# Mutating a minibinder against a Clp R domain-containing protein

The target is a Clp R domain-containing protein from a Gemmatimonadaceae bacterium.

Target sequence: MSEIHLSERTRNILAMSREESASMQHEYIGTEHILLAFLREKEGVATTVLRNLNVDRDALRDGIMRIVEPSRVPYSIDKERPFTSRAQKVLELAISEAQELGQTSLGPEHLLIGLIAEEKGIAAQVLLNAGLNADAVRAQILEIWS

Starting binder sequence: MSKTVEELAEELYEKLDEPGGKKAVFEILEKVDKELFKEALEKAAEKLEGSENVYRLRDILVKVLGEEEGMKRYERLKKKYEEIQAQ

Structure prediction before any mutation:
Amino acid sequence: MSEIHLSERTRNILAMSREESASMQHEYIGTEHILLAFLREKEGVATTVLRNLNVDRDALRDGIMRIVEPSRVPYSIDKERPFTSRAQKVLELAISEAQELGQTSLGPEHLLIGLIAEEKGIAAQVLLNAGLNADAVRAQILEIWS
Amino acid sequence: MSKTVEELAEELYEKLDEPGGKKAVFEILEKVDKELFKEALEKAAEKLEGSENVYRLRDILVKVLGEEEGMKRYERLKKKYEEIQAQ
């Protein structure tokens, strides 16, 4: 069976991405909000990957904030915030990665690969500029699992 | 040389497609005639119909058209985008 379920950590990251969007008065959840939420995780495989690759999480956050501006017009926290098409692509790529790795659960480590592999959005640009690439992340994941 | 409405509209459309595009568009607003900008912005917004880049227009439309008219115009554009997404 190749059915993929979101891990609890991944569900929490997606929920926190809504919080990141709301704090900026945005009406959508973009790749930048997912990455900001992802960077709030302090433990787990994905956090270990970043540490092993010497990627400074505060530098990633700063990179996002140089590009992303809060809205100057309020947007109620109670209103709907759909994922953008690029954010949806990130999730699709993360699912594909987990399936390719034989996983039954989609964790933050697969989400990280999806964020990089999307290539064009803000999250991908920040991660690529920090020197990350999907192959290096995947190699670290496999090493940690071994 | 002075820019036509069409040349400015194309510039605004292209900037809105780039990372950090909202900031770039506000910088242009500081440099050009407001009435020219309004016309160009309306043309650029029409080209964004169905694009997620429409979200970048909220602050700009409110700044240029005022809160009531800006939000009215913005909500129309957002609704069209969301309808396309929902199929």

Every structure and binding outcome here comes from computation, and none has been measured.

## Around the target's Pro70, Ser85 and Tyr28

Would Lys22Met/Glu82Lys be a step backward for this binder?

No, the prediction is more like standing still. In binder helix 2, Met22 cannot keep lysine's hydrogen bond to the target's Pro70 backbone, and neighbouring Lys23 leaves target Glu69. Binder position 82 only grazes the target either way. The starting design remains the reference, the best so far, on which each round builds.

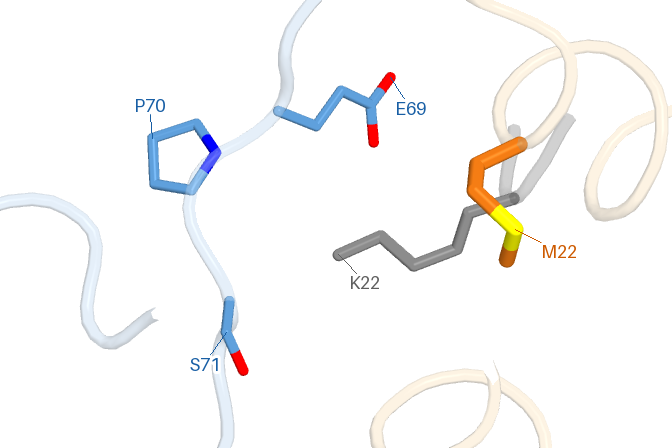
Lys22Met near target Glu69, Pro70 and Ser71, with the old side chain gray, the new one orange and target residues blue. In every panel, a dashed line is a polar contact in that particular model; a bond that most other predictions lack is treated as absent in the text.

Would the Glu52Asp variant be preferred over the reference for engaging the target?

No; neither is predicted to bind better. The shorter acid, in helix 4, keeps its hold on target Thr84 and Ser85 and trades a salt bridge with Arg86 for a hydrogen bond to that residue's backbone.

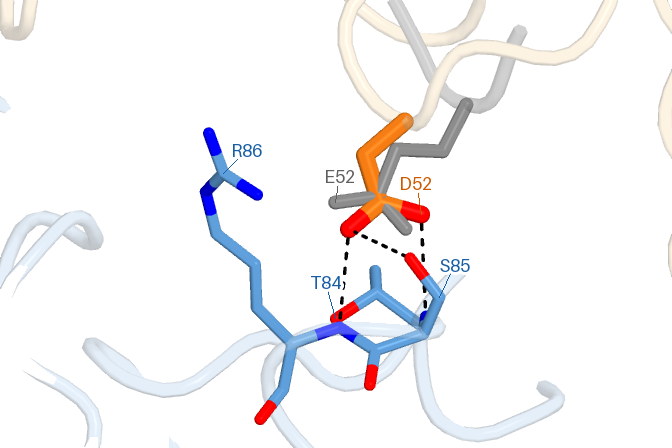
Glu52Asp beside target Thr84, Ser85 and Arg86.

Is Tyr55Leu worth making?

Not for binding; no change is expected. Leucine in helix 4 still rests against target Tyr28 but loses Glu27. Binder Arg56 gains contacts with target Tyr28 and Glu32, perhaps offsetting losses that include binder Lys78's salt bridge to target Glu27.

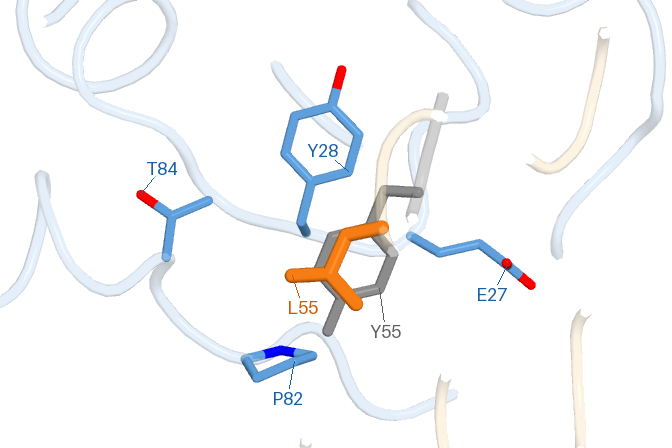
Tyr55Leu among target Glu27, Tyr28, Pro82 and Thr84.

Does Arg56Glu/Glu82Leu favour binding or disfavour it?

It favours it in the prediction, and both mutations enter the reference. Binder Arg56 has no stable partner on the target, and its glutamate replacement only brushes target Tyr28. Position 82, in binder helix 5, grazes target Pro82 before and after. These contacts do not explain the gain, and neither mutation can take the credit alone.

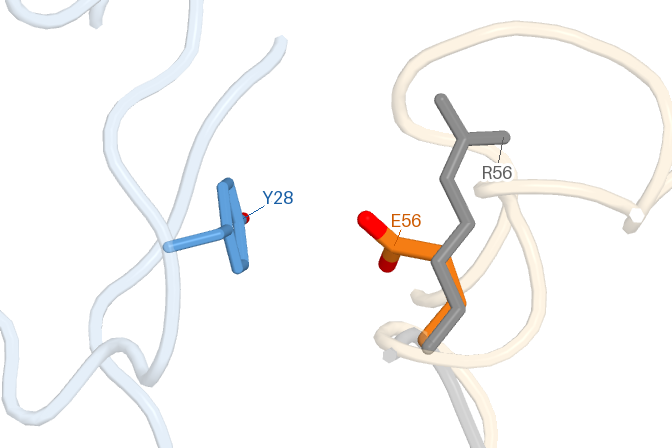
Arg56Glu near target Tyr28.

## Along the target's Glu27 and Thr84 loops

Does the Arg58Tyr variant bind more tightly or more loosely than the reference?

More loosely, according to the prediction. Arg58 in binder helix 4 ties target loops together: it forms a salt bridge with Glu27, lies against Val73, and hydrogen-bonds to Ser71 and the Gln25 and Val73 backbones. Tyrosine lacks the charge and flexibility that probably suit this site, though the variant cannot be placed reliably.

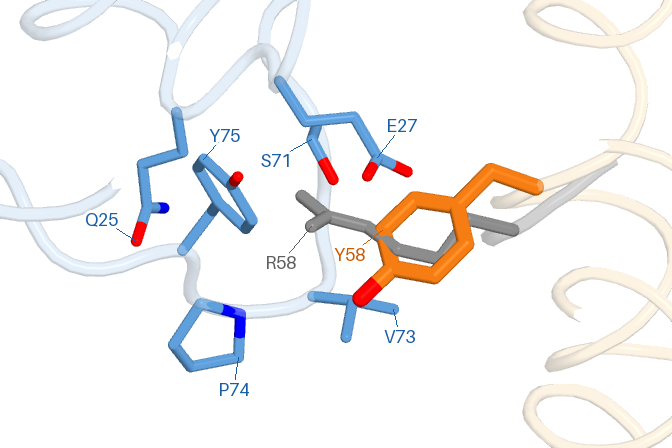
Arg58Tyr among target Gln25, Glu27, Ser71 and Val73.

Would Glu52Gln/Tyr55Lys set this binder back?

Yes, predicted binding worsens greatly. In the reference, Glu52 engages the target's Thr84 to Arg86 stretch, where an acid suits the exposed backbone amides at the start of a helix. Binder Tyr55 leans on target Glu27 and Tyr28. Losing the charge or the ring could matter, but the variant's pose is too uncertain to say.

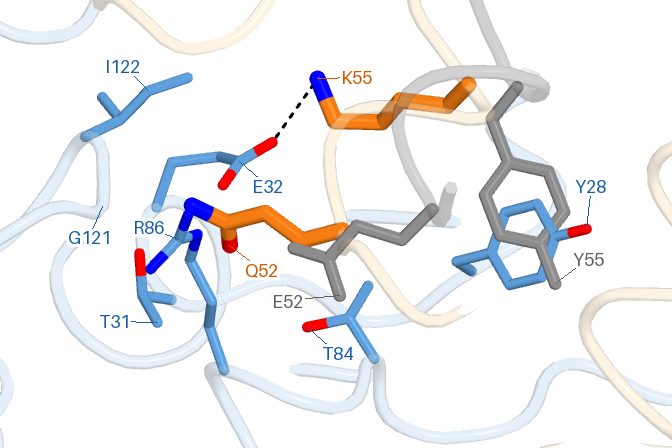
Glu52Gln/Tyr55Lys near target Tyr28, Glu32, Thr84 and Arg86.

Would Phe26Ile/Arg58Phe be preferred over the reference?

No, the reference is predicted to bind far better. The mutations remove both the helix 2 ring that lies on target Arg72 and the positive charge facing target Glu27. No dependable structure emerges, and the cost cannot be divided between them.

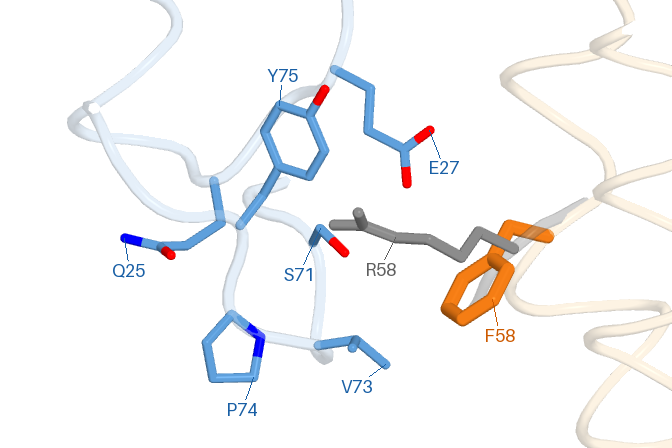
Arg58Phe among target Gln25, Glu27, Ser71 and Val73.

How about Glu56Asp/Tyr81Trp: is it worth it?

Not for binding, which is expected to stay about level. The binder gives up glancing contacts from Glu56 to target Tyr28 and from Tyr81, in helix 5, to target Ser85. Binder Glu52 also lets go of target Arg86, suggesting that this pairing is dispensable.

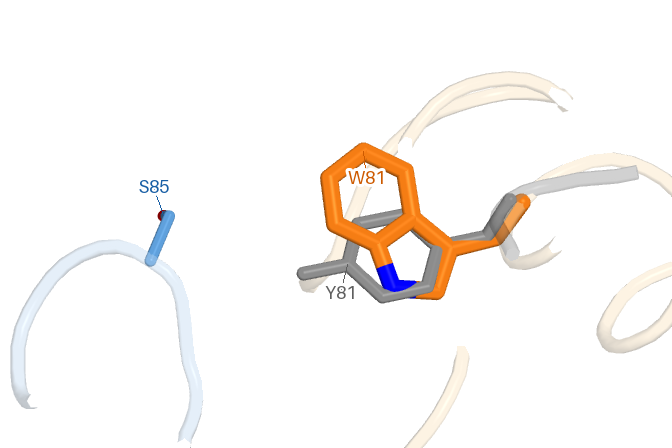
Tyr81Trp beside target Ser85.

## The target's Met65 to Val73 stretch and nearby Glu27

Does Lys23Tyr favour or disfavour binding?

It strongly disfavours it, as modelled. In the reference, Lys23 reaches from helix 2 to lie along target Glu69 and hydrogen-bond to the Met65 and Arg66 backbones. A flexible amine plausibly suits these carbonyls at the end of a target helix better than a bulky ring does, although tyrosine's placement is unresolved.

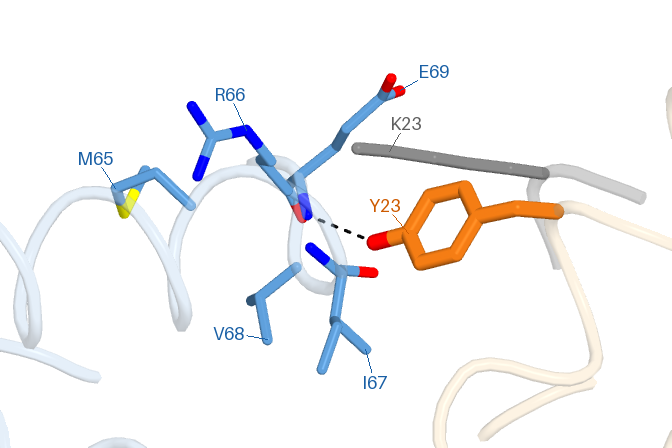
Lys23Tyr near target Met65, Arg66 and Glu69.

Could you tell me whether Asp59Val binds more tightly or more loosely than the reference?

More loosely, the prediction says. Asp59 in binder helix 4 hydrogen-bonds to target Ser71 and the Arg72 and Val73 backbones. Valine has no side-chain oxygen to accept those bonds and makes no lasting contact. Binder Lys23 and Phe26 also lose their packing against this loop, and new contacts elsewhere apparently fail to compensate.

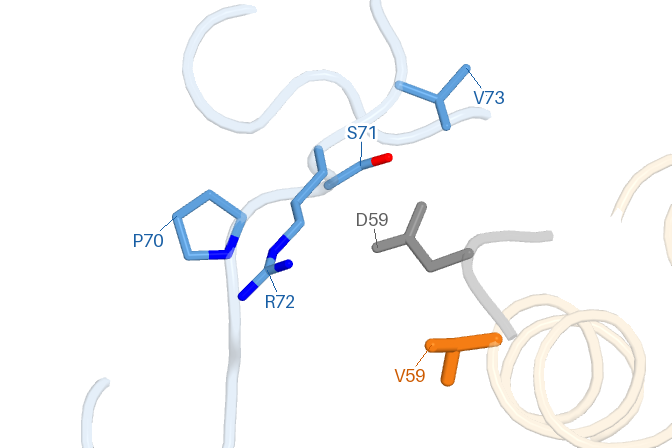
Asp59Val beside target Ser71, Arg72 and Val73.

Would Arg58Glu be a step backward?

Yes, computed binding worsens. Glutamate still reaches target Ser71 and Val73, but arginine's backbone hydrogen bonds disappear, and the salt bridge with target Glu27 becomes a meeting of negative charges. That repulsion probably contributes, as may the lost bond from binder Asp59 to target Val73.

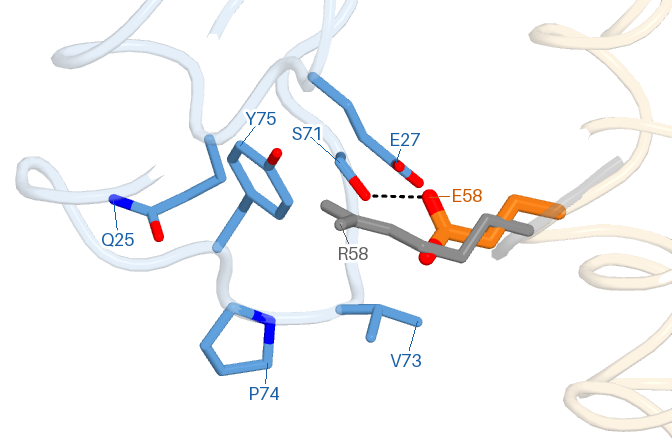
Arg58Glu among target Glu27, Ser71 and Val73.

Would Phe26Val/Asp59Glu engage the target better than the reference?

No, the reference is expected to bind better. Valine loses the ring's contact with target Arg72, while glutamate retains only a hydrogen bond to that residue's backbone. Binder Val62 also comes away from target Val73. The longer acid may fit the loop poorly, but this round does not separate that from the missing ring.

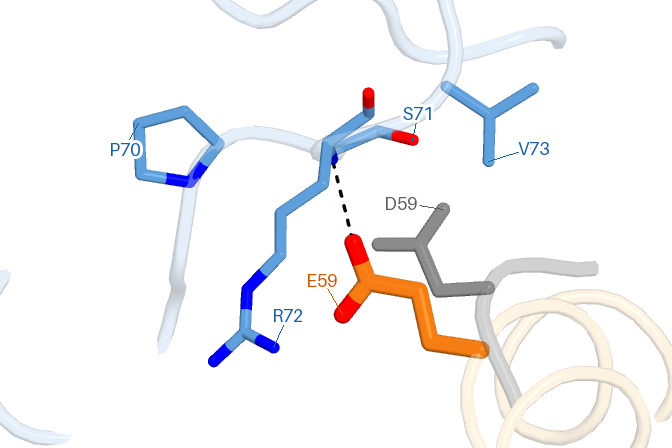
Asp59Glu beside target Ser71, Arg72 and Val73.

Is Tyr55Arg/Asp59Gln worthwhile for the binder?

Probably not; binding is predicted to fall steeply. A charged chain replaces the ring against target Tyr28, and a longer, neutral amide replaces the acid at target Ser71. Either could disturb the fit, and there is no trustworthy pose to show how.

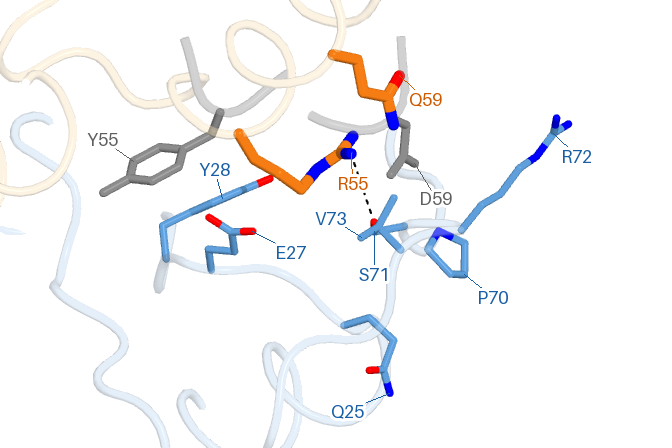
Tyr55Arg/Asp59Gln near target Glu27, Tyr28, Ser71 and Arg72.

Does Tyr55Leu/Asp59Thr favour binding or work against it?

It is predicted to work heavily against it. The new contacts are uncertain, but Tyr55Leu alone is neutral in an earlier round, on the starting design. Suspicion therefore falls on threonine, or on the combination. Branched and uncharged, threonine is unlikely to reproduce aspartate's hydrogen bonds to the target's Ser71 loop.

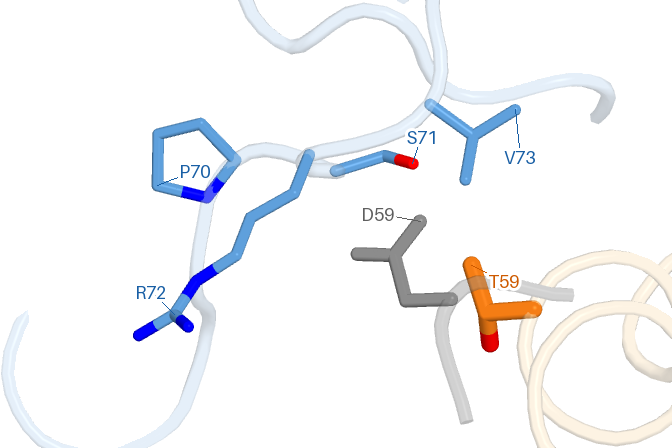
Asp59Thr beside target Ser71, Arg72 and Val73.

Would you say Arg58Lys binds more tightly or more loosely than the reference?

Far more tightly, by prediction, and it becomes the reference. Lysine keeps the salt bridge to target Glu27, along with the packing and backbone bond at Val73, while dropping the bonds to Gln25 and Ser71. Binder Tyr81 gains a hydrogen bond to the target's Ser85 backbone, though binder Lys23 and Glu52 lose some contacts. A slimmer positive side chain may let the surfaces settle together better, but the contacts alone do not explain so large a gain.

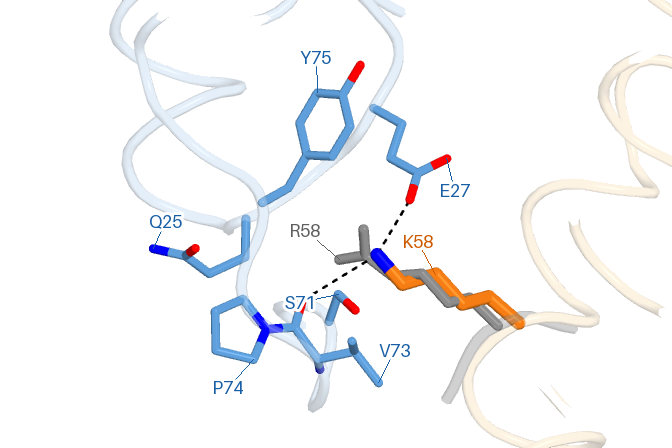
Arg58Lys among target Gln25, Glu27, Ser71 and Val73.

## Around the target's Ile67, Glu69 and Arg72

Would Asp17Leu/Phe26Trp be a step backward for this binder?

No, it is a predicted step forward, and both mutations are carried into the reference. Tryptophan lies against target Arg72 as phenylalanine does, and its ring NH adds a hydrogen bond to target Glu69. Position 17, in binder helix 1, has no persistent target contact in either form. The new bond is a plausible contributor, but neither mutation is tested alone.

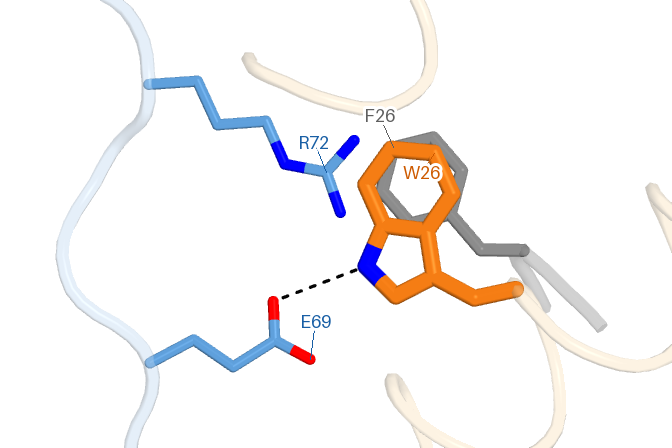
Phe26Trp beside target Glu69 and Arg72.

Would Gly20Glu/Leu82Ser be preferred over the reference?

No, the reference has far better predicted binding. Glu20, in a binder loop, presses on target Ile67, which glycine only skims, and binder Ser82 loses leucine's light touch on target Pro82. Hydrogen bonds vanish from binder Trp26, Tyr81 and Gln85 to target Glu69, Ser85 and Phe83, respectively. Such scattered losses suggest a shift in how the binder sits, which either mutation could cause.

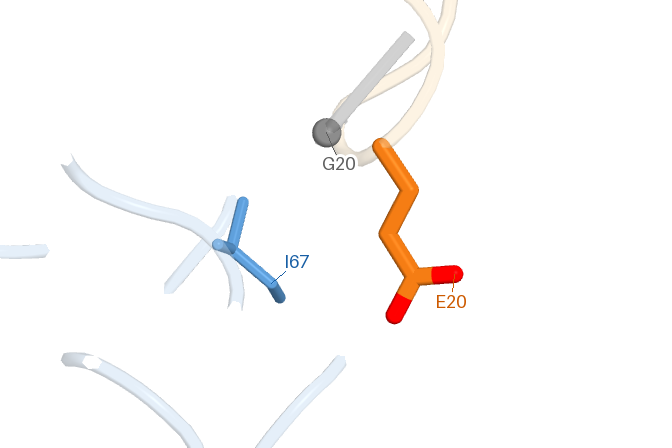
Gly20Glu beside target Ile67.

## The whole interface

The best design overall carries Asp17Leu/Phe26Trp/Arg56Glu/Arg58Lys/Glu82Leu. It is predicted to bind far better than the start, with a confidently modelled interface.

Final binder sequence: MSKTVEELAEELYEKLLEPGGKKAVWEILEKVDKELFKEALEKAAEKLEGSENVYELKDILVKVLGEEEGMKRYERLKKKYLEIQAQ

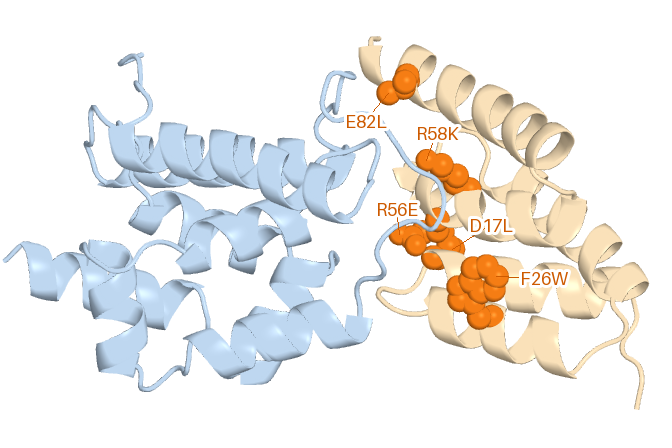
The final complex, with the target pale blue, the binder pale orange and side chains that differ from the start as orange spheres.

What does this target want from a binder?

The predictions favour a helix 4 that spans the target's Glu27 loop and its Ser71 to Val73 loop. Binder position 58 does best with a positive charge facing target Glu27, with lysine well ahead of arginine. Binder position 59 favours aspartate, a short acid that accepts hydrogen bonds from target Ser71 and the adjoining backbone. On the same helix, position 52 accepts either acid and position 55 either tyrosine or leucine.

In binder helix 2, the favoured designs keep lysine at 23 and an aromatic ring at 26 against target Arg72, the best having tryptophan there together with leucine at 17. In binder helix 5, Tyr74 and Lys78 also engage target Glu27, while binder Tyr81 and Gln85 bond to target Ser85 and Phe83. Binder Glu56 and Leu82 are favoured as a pair, for unclear reasons.

The predictions argue against an aromatic or acidic residue at binder position 58, replacing Asp59, and tyrosine at 23. They also disfavour Glu52Gln/Tyr55Lys and Gly20Glu/Leu82Ser, each tested only in combination.